Researcher: The target is sirohydrochlorin cobaltochelatase from Peptococcus, possibly just one domain of it: MNNTAVVILGHGSRRSEGQVTVTQTADRYRQNHPEYRTAYAFMEFVEPTLPQITAELYEDGIRVFYVVPLFLSMGTHCAKHMPEMIATLRQGYPDAEFLLAPPLGADPLLCTIVEKRVQSLASDRSERGEERHDSDATL
The starting binder is a 66-residue minibinder: SAEATLRAMAGPLYLFQKKLYLENGETLEDIAEKVFADLDRIYRKKGRTLDRALFQRIFDEIAAAD

Predicted structure:
């Protein structure tokens, strides 16, 4: 295992739905990229927190941390809290590197996801139309 | 060193827990126990026991410097 980790960072939510998106994304990335140690963490409300997972990874020998926020946008709390947390980690681990990616909301691939969702809805609508037509014809 | 590594891990854990716990009315002793529990879990995964006396000294130094 090299000394580099990818940390998929969620905002944290009391609702399990938000947690699942983060853990599933981390699991898929880990499967596709075994060259990294892949982990997940949350900013608030849910463990592991970023400091907790950092301590675990550091003790395992990790010295390079790619921190990837799984957010659509940087709300006021994330815009303030995330830089402060990264600065705290850099100060606490001067022999480690912390690299923070921009949030997902800046990525053009989001439009590709929207296109896929529209295609699925359009297919559902055509199927319902075909079933309705077939049902009417069966009379 | 082992002590230097312990100090590196304890600092950010302390600062994060301080913000959360002191805002909620918890004591410095409560924060120390949470930080110890986090680090003890990491040590036990590697088959080691975290020395309580060493931890407490480092924690007290971190908290005093804050």
């Amino acid at each position: 295992m090299n000394n580099t980790a990818v940390v998929i960072l969620g905002h944290g939510s009391r609702r399990s739905e938000g947690q699942v998106t983060v853990t599933q994304t981390a699991d898929r990335y880990r499967q596709n990229h075994p060259e990294y140690r892949t982990a997940y963490a949350f900013m608030e409300f849910v463990e592991p927190t970023l400091p907790q997972i950092t301590a675990e990874l550091y003790e395992d020998g990790i010295r390079v941390f790619y921190v990837v926020p799984l957010f659509l946008s940087m709300g006021t709390h994330c815009a303030k809290h995330m830089p402060e947390m990264i600065a705290t980690l850099r100060q606490g681990y001067p022999d480690a590197e912390f690299l923070l990616a921009p949030p997902l909301g800046a990525d053009p691939l989001l439009c590709t996801i929207v296109e896929k969702r529209v295609q699925s809805l359009a297919s559902d609508r055509s199927e319902r139309g075909e079933e309705r037509h077939d049902s009417d014809a069966t009379l | 060193s082992a002590e230097a590594t312990l100090r590196a891990m304890a600092g950010p854990l302390y600062l994060f827990q301080k913000k959360l716990y002191l805002e909620n009315g918890e004591t410095l002793e409560d924060i120390a126990e949470k930080v110890f529990a986090d680090l003890d879990r990491i040590y036990r995964k590697k088959g080691r026991t975290l020395d309580r006396a060493l931890f407490q000294r480092i924690f007290d130094e971190i908290a005093a410097a804050d």
Structures and binding changes alike are a computational model's predictions here; none of them has been observed in an experiment.
What would you expect if D38E were applied to the binder and then tested against the target?

Modeller: Expect much weaker binding, according to the prediction. D38 sits on the binder's helix 2, where it hydrogen-bonds to the target's Q52 and rests against it. With E38 the model settles on no reliable placement, so any new contacts can't be read. The charge is the same, so the likely problem is size: the longer side chain may not fit so close to Q52. The parent sequence keeps D38.

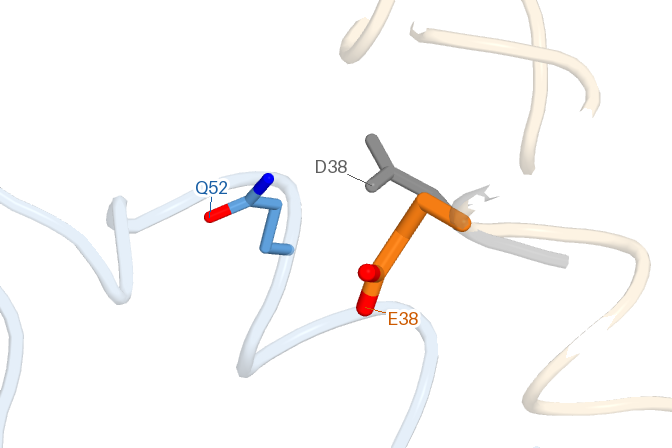
D38E beside the target's Q52, with the old side chain in gray, the new one in orange and the target residue in blue. In every panel, a dashed line is a polar contact in that particular model; a bond that most other predictions lack is treated as absent in the text.

Researcher: On helix 1, is A8K harmful or helpful?

Modeller: Harmful, apparently, and the predicted loss is large. A8 is a small nonpolar residue that sits against the target's Y93. K8 leaves the model without a dependable pose. A long, charged side chain probably suits this tight spot beside an aromatic ring poorly. A8 stays in the parent sequence.

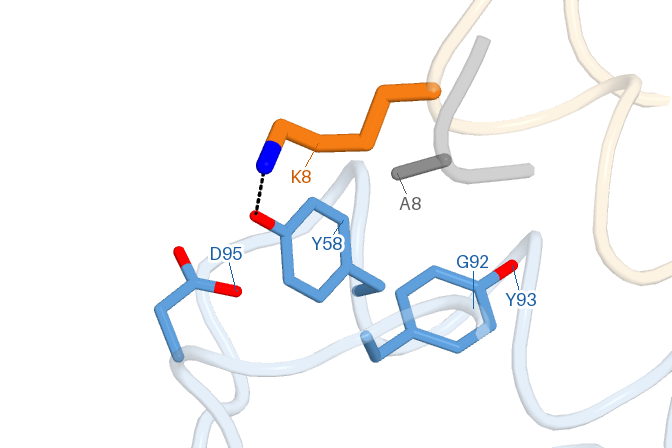
A8K, drawn with the target's Y58, G92, Y93 and D95.

Researcher: Further along helix 1, is the K19H variant a stronger binder?

Modeller: No, it's predicted to be a weaker binder, by a plain margin. K19 hydrogen-bonds to the target's H81 and forms a salt bridge with its E84. The pose with H19 is too uncertain to show what replaces them. Histidine is shorter and mostly uncharged at neutral pH, so it is probably a poorer partner for an acidic residue. K19 remains.

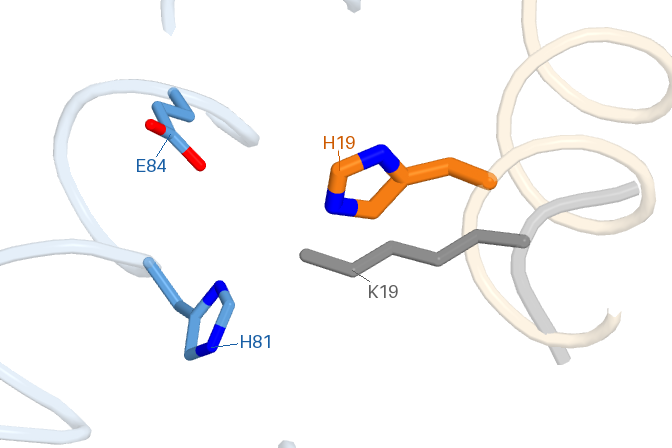
K19H, drawn with the target's H81 and E84.

Researcher: Statement: K19M would impair recognition of the target. True?

Modeller: True, recognition would be impaired, and badly, by the model's estimate. M19 is about as long as lysine but has no charge, so it can't make the salt bridge to the target's E84. The modelled placement is again unreliable. The inference is that length alone doesn't replace the positive charge. The parent sequence is unchanged.

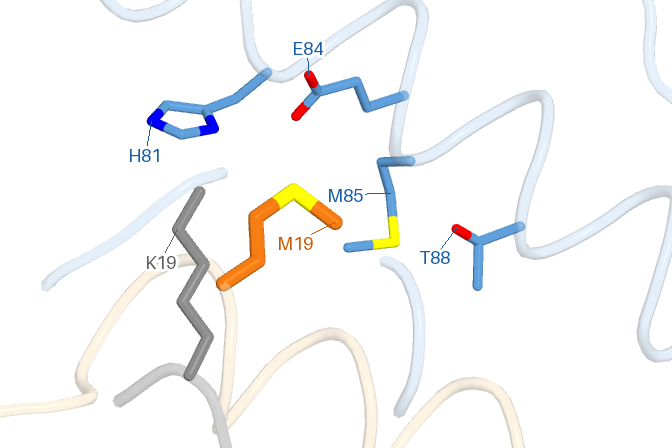
K19M, drawn with the target's H81, E84, M85 and T88.

Researcher: What happens to binding of the target when the binder carries F16V?

Modeller: Binding probably deteriorates, with a plain predicted loss. F16, on helix 1, lies against the target's T49, P51 and M85. V16 touches P51, T88 and L89 instead, and the whole pose shifts. L13, L15 and L20 pick up contacts with A55, Q91 and M85, while T5, A8 and M9 lose theirs with Y58, Y93 and A55. Valine is smaller and has no ring, so it probably fills this nonpolar patch less well. F16 stays.

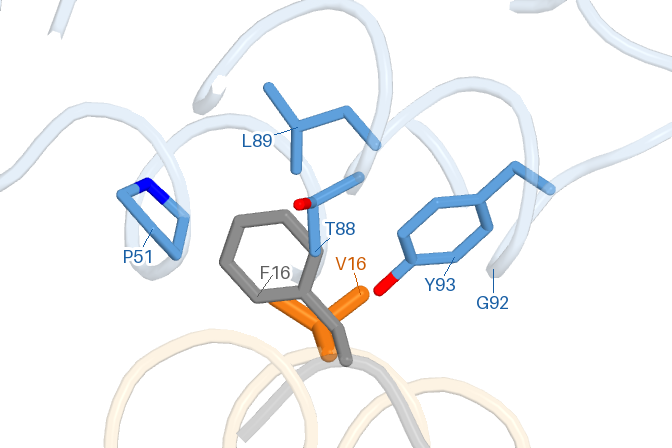
F16V, with the old binder laid onto the new pose and the target's P51, T88, L89, G92 and Y93 drawn.

Researcher: Back at position 19, what would you expect if K19T were applied to the binder and then tested against the target?

Modeller: Expect much weaker binding, the model suggests. T19 is short and neutral, so the salt bridge that K19 makes with the target's E84 is no longer possible. No trustworthy pose emerges to show what T19 does instead. Losing both reach and charge is the likely reason. The parent sequence holds on to K19.

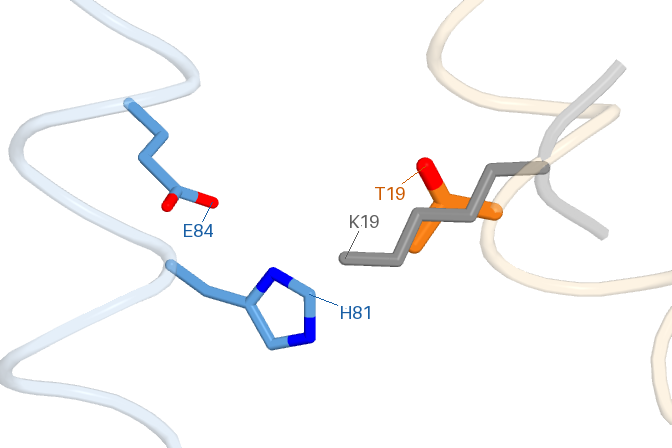
K19T, drawn with the target's H81 and E84.

Researcher: Is F16L harmful or helpful?

Modeller: Harmful, apparently, with a large predicted loss. F16 covers the target's T49, P51 and M85, but the model can't place L16 with any confidence. Leucine is nonpolar too, so greasiness alone doesn't seem to be enough; the aromatic ring may be what counts. The contacts don't explain why leucine fares worse than valine. F16 is kept.

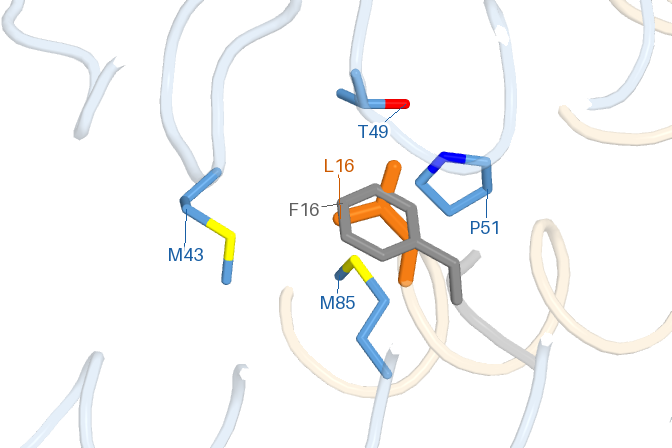
F16L, drawn with the target's M43, T49, P51 and M85.

Researcher: Is the F16S variant a stronger binder?

Modeller: No, it's a weaker binder in the prediction, by a plain margin. Of F16's three target contacts, S16 keeps only P51 and gives up T49 and M85. Serine is small and polar, so it probably leaves this mostly nonpolar patch poorly covered. The parent sequence still carries F16.

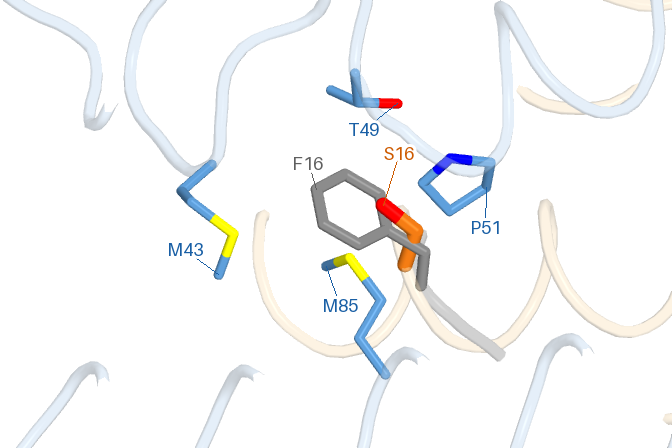
F16S, drawn with the target's M43, T49, P51 and M85.

Researcher: Statement: D38Y would impair recognition of the target. True?

Modeller: True, recognition would be impaired, and the predicted drop is plain. Y38 still lies against the target's Q52 and hydrogen-bonds to its backbone, but M9 loses its contact with E59. So keeping a hydrogen bond at Q52 isn't sufficient. Tyrosine's much greater bulk is a possible reason. D38 remains in place.

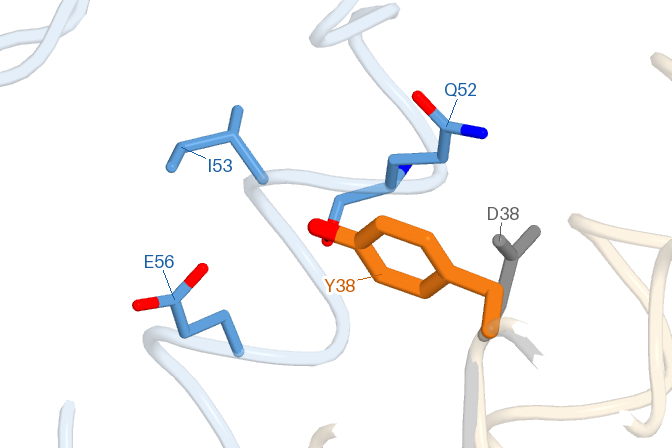
D38Y, drawn with the target's Q52, I53 and E56.

Researcher: What happens to binding of the target when the binder carries I42M?

Modeller: Binding probably deteriorates, by a large predicted amount. I42, on helix 2, nestles against the target's A55, E56 and E59. The model finds no convincing placement with M42. Both residues are nonpolar, so polarity isn't the issue; methionine's longer side chain may simply fit this surface less well. I42 stays.

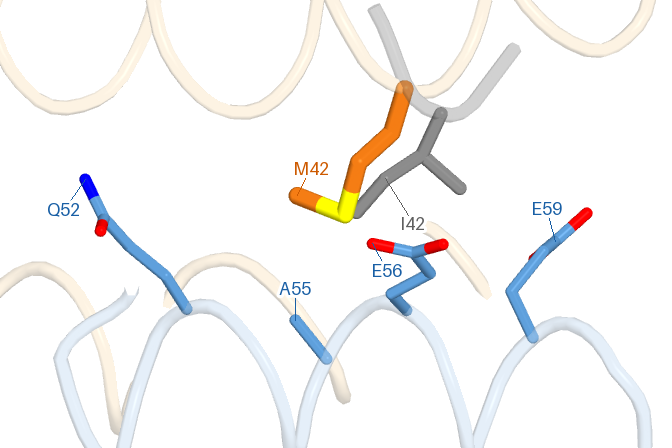
I42M, drawn with the target's Q52, A55, E56 and E59.

Researcher: Also on helix 2, what would you expect if K34H were applied to the binder and then tested against the target?

Modeller: Expect weaker binding, plainly so in the prediction. K34 forms a salt bridge with the target's E47, while H34 holds no lasting target contact. On helix 1, T5 and A8 also lose their contacts with Y58 and Y93. Histidine's shorter reach and weaker positive charge probably account for the lost salt bridge. The parent sequence retains K34.

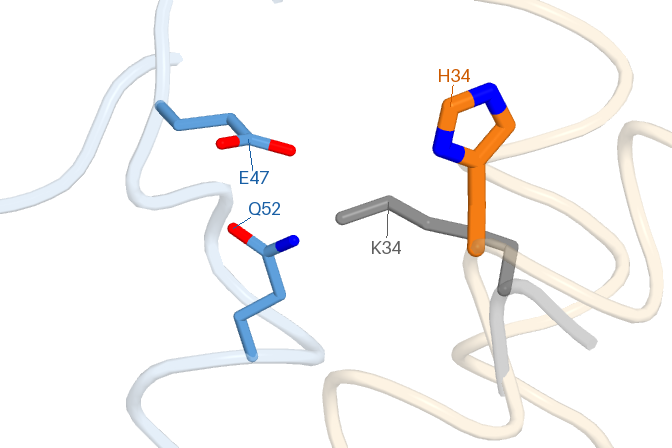
K34H, drawn with the target's E47 and Q52.

Researcher: Is L20F, near the end of helix 1, harmful or helpful?

Modeller: Helpful, apparently, and the predicted gain is large. L20 has no lasting contact with the target, whereas F20 lies against H81, E84 and M85. Nearby, F16 gains L89, and Y21 gains T49 along with a hydrogen bond to the backbone of M43. The larger aromatic side chain probably covers target surface that leucine leaves open. L20F is carried forward, so the parent sequence now has F20.

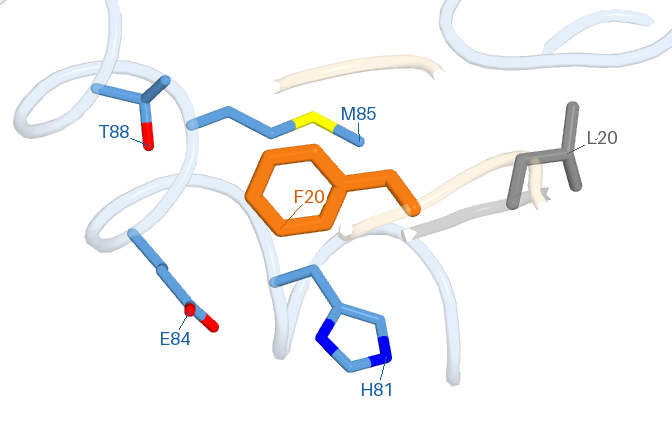
L20F, with the old binder laid onto the new pose and the target's H81, E84, M85 and T88 drawn.

Researcher: From that parent, is the F20P variant a stronger binder?

Modeller: No, it's a much weaker binder by prediction. P20 makes no lasting target contact, so H81, E84 and M85 lose their partner. Y21 also loses its contacts with M43, T49 and P51. M9 gains Y93 and K34 gains a salt bridge with E47, but these don't make up the difference. Proline is smaller and has no aromatic ring, which probably leaves that surface uncovered. F20 stays.

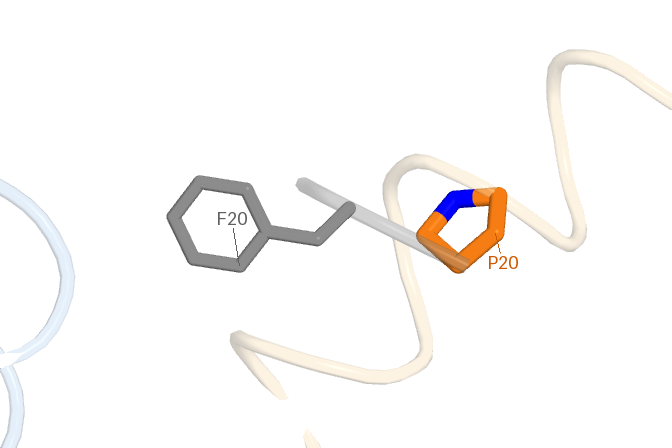
F20P, with the old binder laid onto the new pose and no target residue close enough to be drawn.

Researcher: Statement: F20Y would impair recognition of the target. True?

Modeller: True, recognition would be impaired, to a plain degree in the model. Y20 still rests on the target's H81 and M85 and adds a hydrogen bond to E84. The edit even removes an unfavorable closeness between D38 and E47, both negative. Neither change rescues it. Tyrosine's added polarity may suit this spot less well than a plain ring, though the contacts don't settle that. The parent sequence keeps F20.

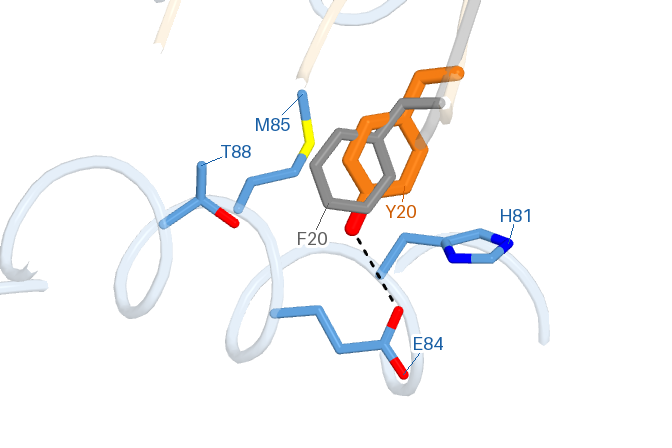
F20Y, drawn with the target's H81, E84, M85 and T88.

Researcher: What happens to binding of the target when the binder carries Y21L?

Modeller: Binding probably deteriorates, with a large predicted loss. Y21 is in the loop just after helix 1, where it hydrogen-bonds to the backbone of the target's M43 and lies against T49 and P51. L21 keeps none of this. P12 gains L89 and F16 gains T49, but F16 gives up T88 and L89, and M9 gives up E59. Leucine has neither a ring nor a hydroxyl, and either lack could matter. Y21 remains.

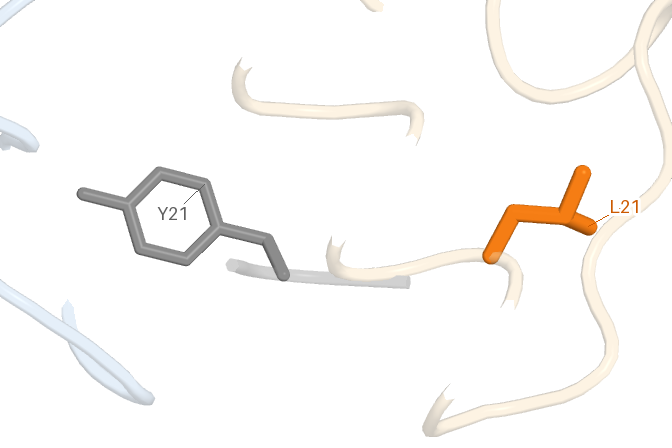
Y21L, with the old binder laid onto the new pose and no target residue close enough to be drawn.

Researcher: One residue on in the same loop, what would you expect if L22P were applied to the binder and then tested against the target?

Modeller: Expect stronger binding, by a plain predicted margin. Neither L22 nor P22 has a lasting contact with the target, and no other contact changes. The contacts therefore don't explain the gain. L22P is carried forward, and the parent sequence now has F20 and P22.

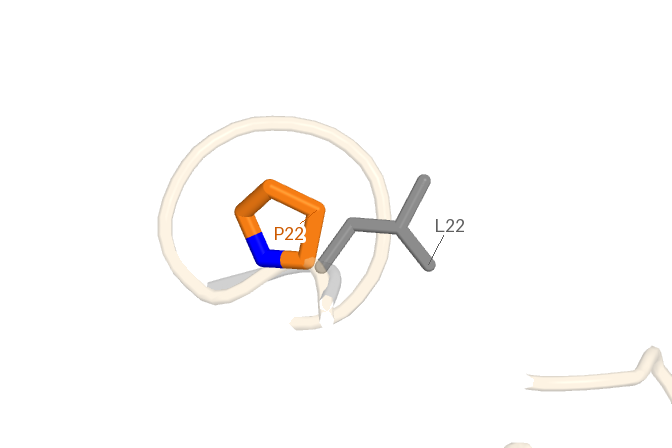
L22P, with no target residue close enough to be drawn.

Researcher: Is P12V, on helix 1, harmful or helpful?

Modeller: Helpful, apparently, with a plain predicted gain. P12 and V12 both lie against the target's G92 and Y93, so a small nonpolar side chain seems to suit this spot either way. Elsewhere, K46 gains a salt bridge with E59 while A8 loses Y58. The new salt bridge may contribute, but that is only an inference. V12 joins F20 and P22 in the parent sequence.

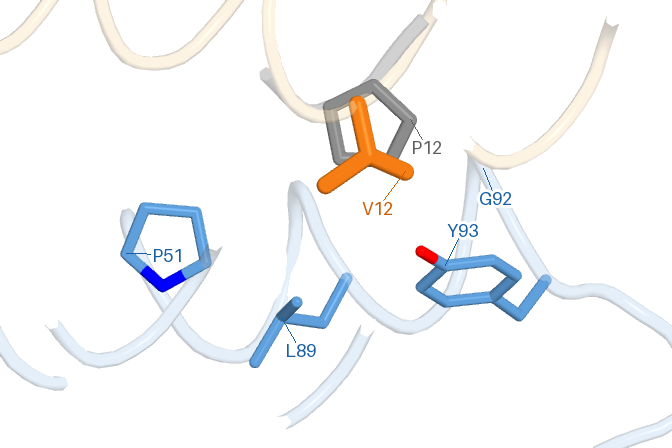
P12V, drawn with the target's P51, L89, G92 and Y93.

Researcher: Is the E61D variant, on helix 3, a stronger binder?

Modeller: No, it binds about as well, in the model's view. Neither E61 nor D61 has a lasting contact with the target. Both are negatively charged and differ by little in size, which fits the lack of change. The parent sequence keeps E61.

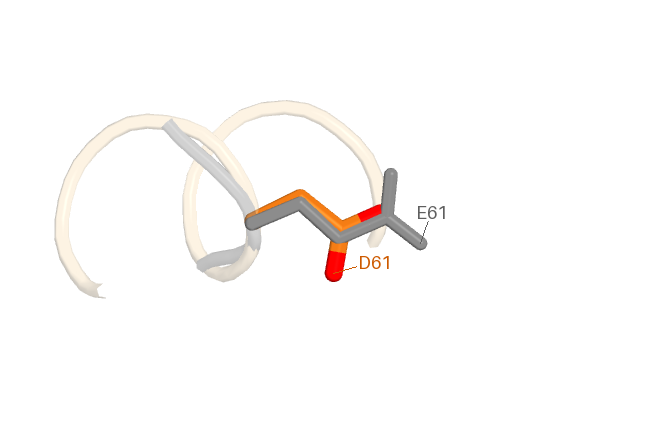
E61D, with no target residue close enough to be drawn.

Researcher: Statement: Y21F would impair recognition of the target. True?

Modeller: Not true; recognition stays steady, as far as the model can tell. F21 loses the hydrogen bond to the backbone of the target's M43 but still lies against T49 and P51. Set beside the large predicted loss with Y21L, this suggests that the aromatic ring matters more here than the hydroxyl. With no gain to carry forward, Y21 stays.

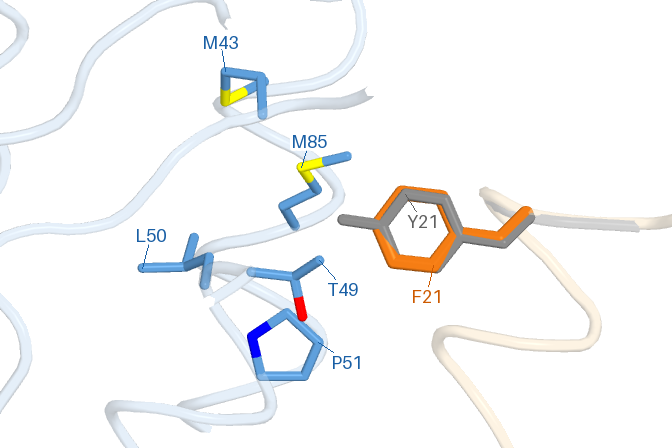
Y21F, drawn with the target's M43, T49, L50, P51 and M85.

Researcher: Which sequence is the best overall, and how does it compare with the start?

Modeller: It is the starting binder with P12V/L20F/L22P, and it is predicted to bind far more strongly than the start: SAEATLRAMAGVLYLFQKKFYPENGETLEDIAEKVFADLDRIYRKKGRTLDRALFQRIFDEIAAAD

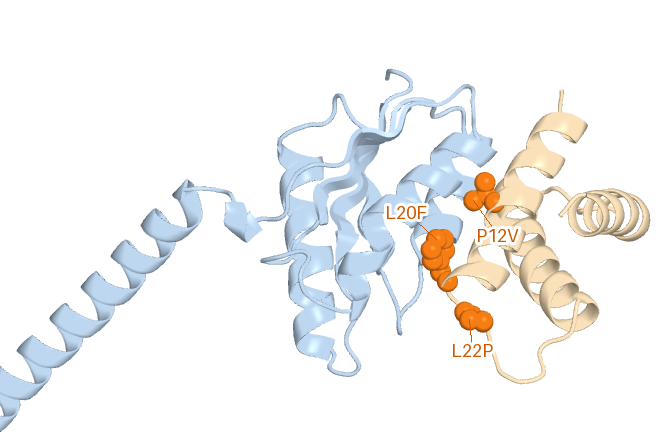
The whole final complex, with the target in pale blue, the binder in pale orange, and the side chains that differ from the start (V12, F20 and P22) as orange spheres.

Researcher: So what does this target want from a binder?

Modeller: The predictions favor an aromatic, nonpolar stretch at the end of helix 1. Position 20 does best with phenylalanine against the target's H81, E84 and M85; leucine, proline and tyrosine all fare worse. Position 16 also favors phenylalanine, over valine, leucine or serine. Position 21 accepts tyrosine or phenylalanine but not leucine.

Near the target's Y93, small nonpolar side chains are favored: alanine at 8 and valine at 12. On helix 2, the predictions favor isoleucine at 42 and aspartate at 38, where both a longer acid and a bulky ring do worse.

The target also offers acidic residues, and lysines answer them. In the final model, K45 pairs with E56, and K46 with E59 and D60, though neither lysine was varied. K19 and K34 were favored over every replacement tried, but only before F20 was in place. The final model shows no lasting target contact for either, so their present importance is uncertain.

What to avoid, on these predictions, is a long charged side chain at 8, a non-aromatic one at 16, 20 or 21, and added polarity at 20. P22 is worth keeping, though the contacts give no reason for its benefit.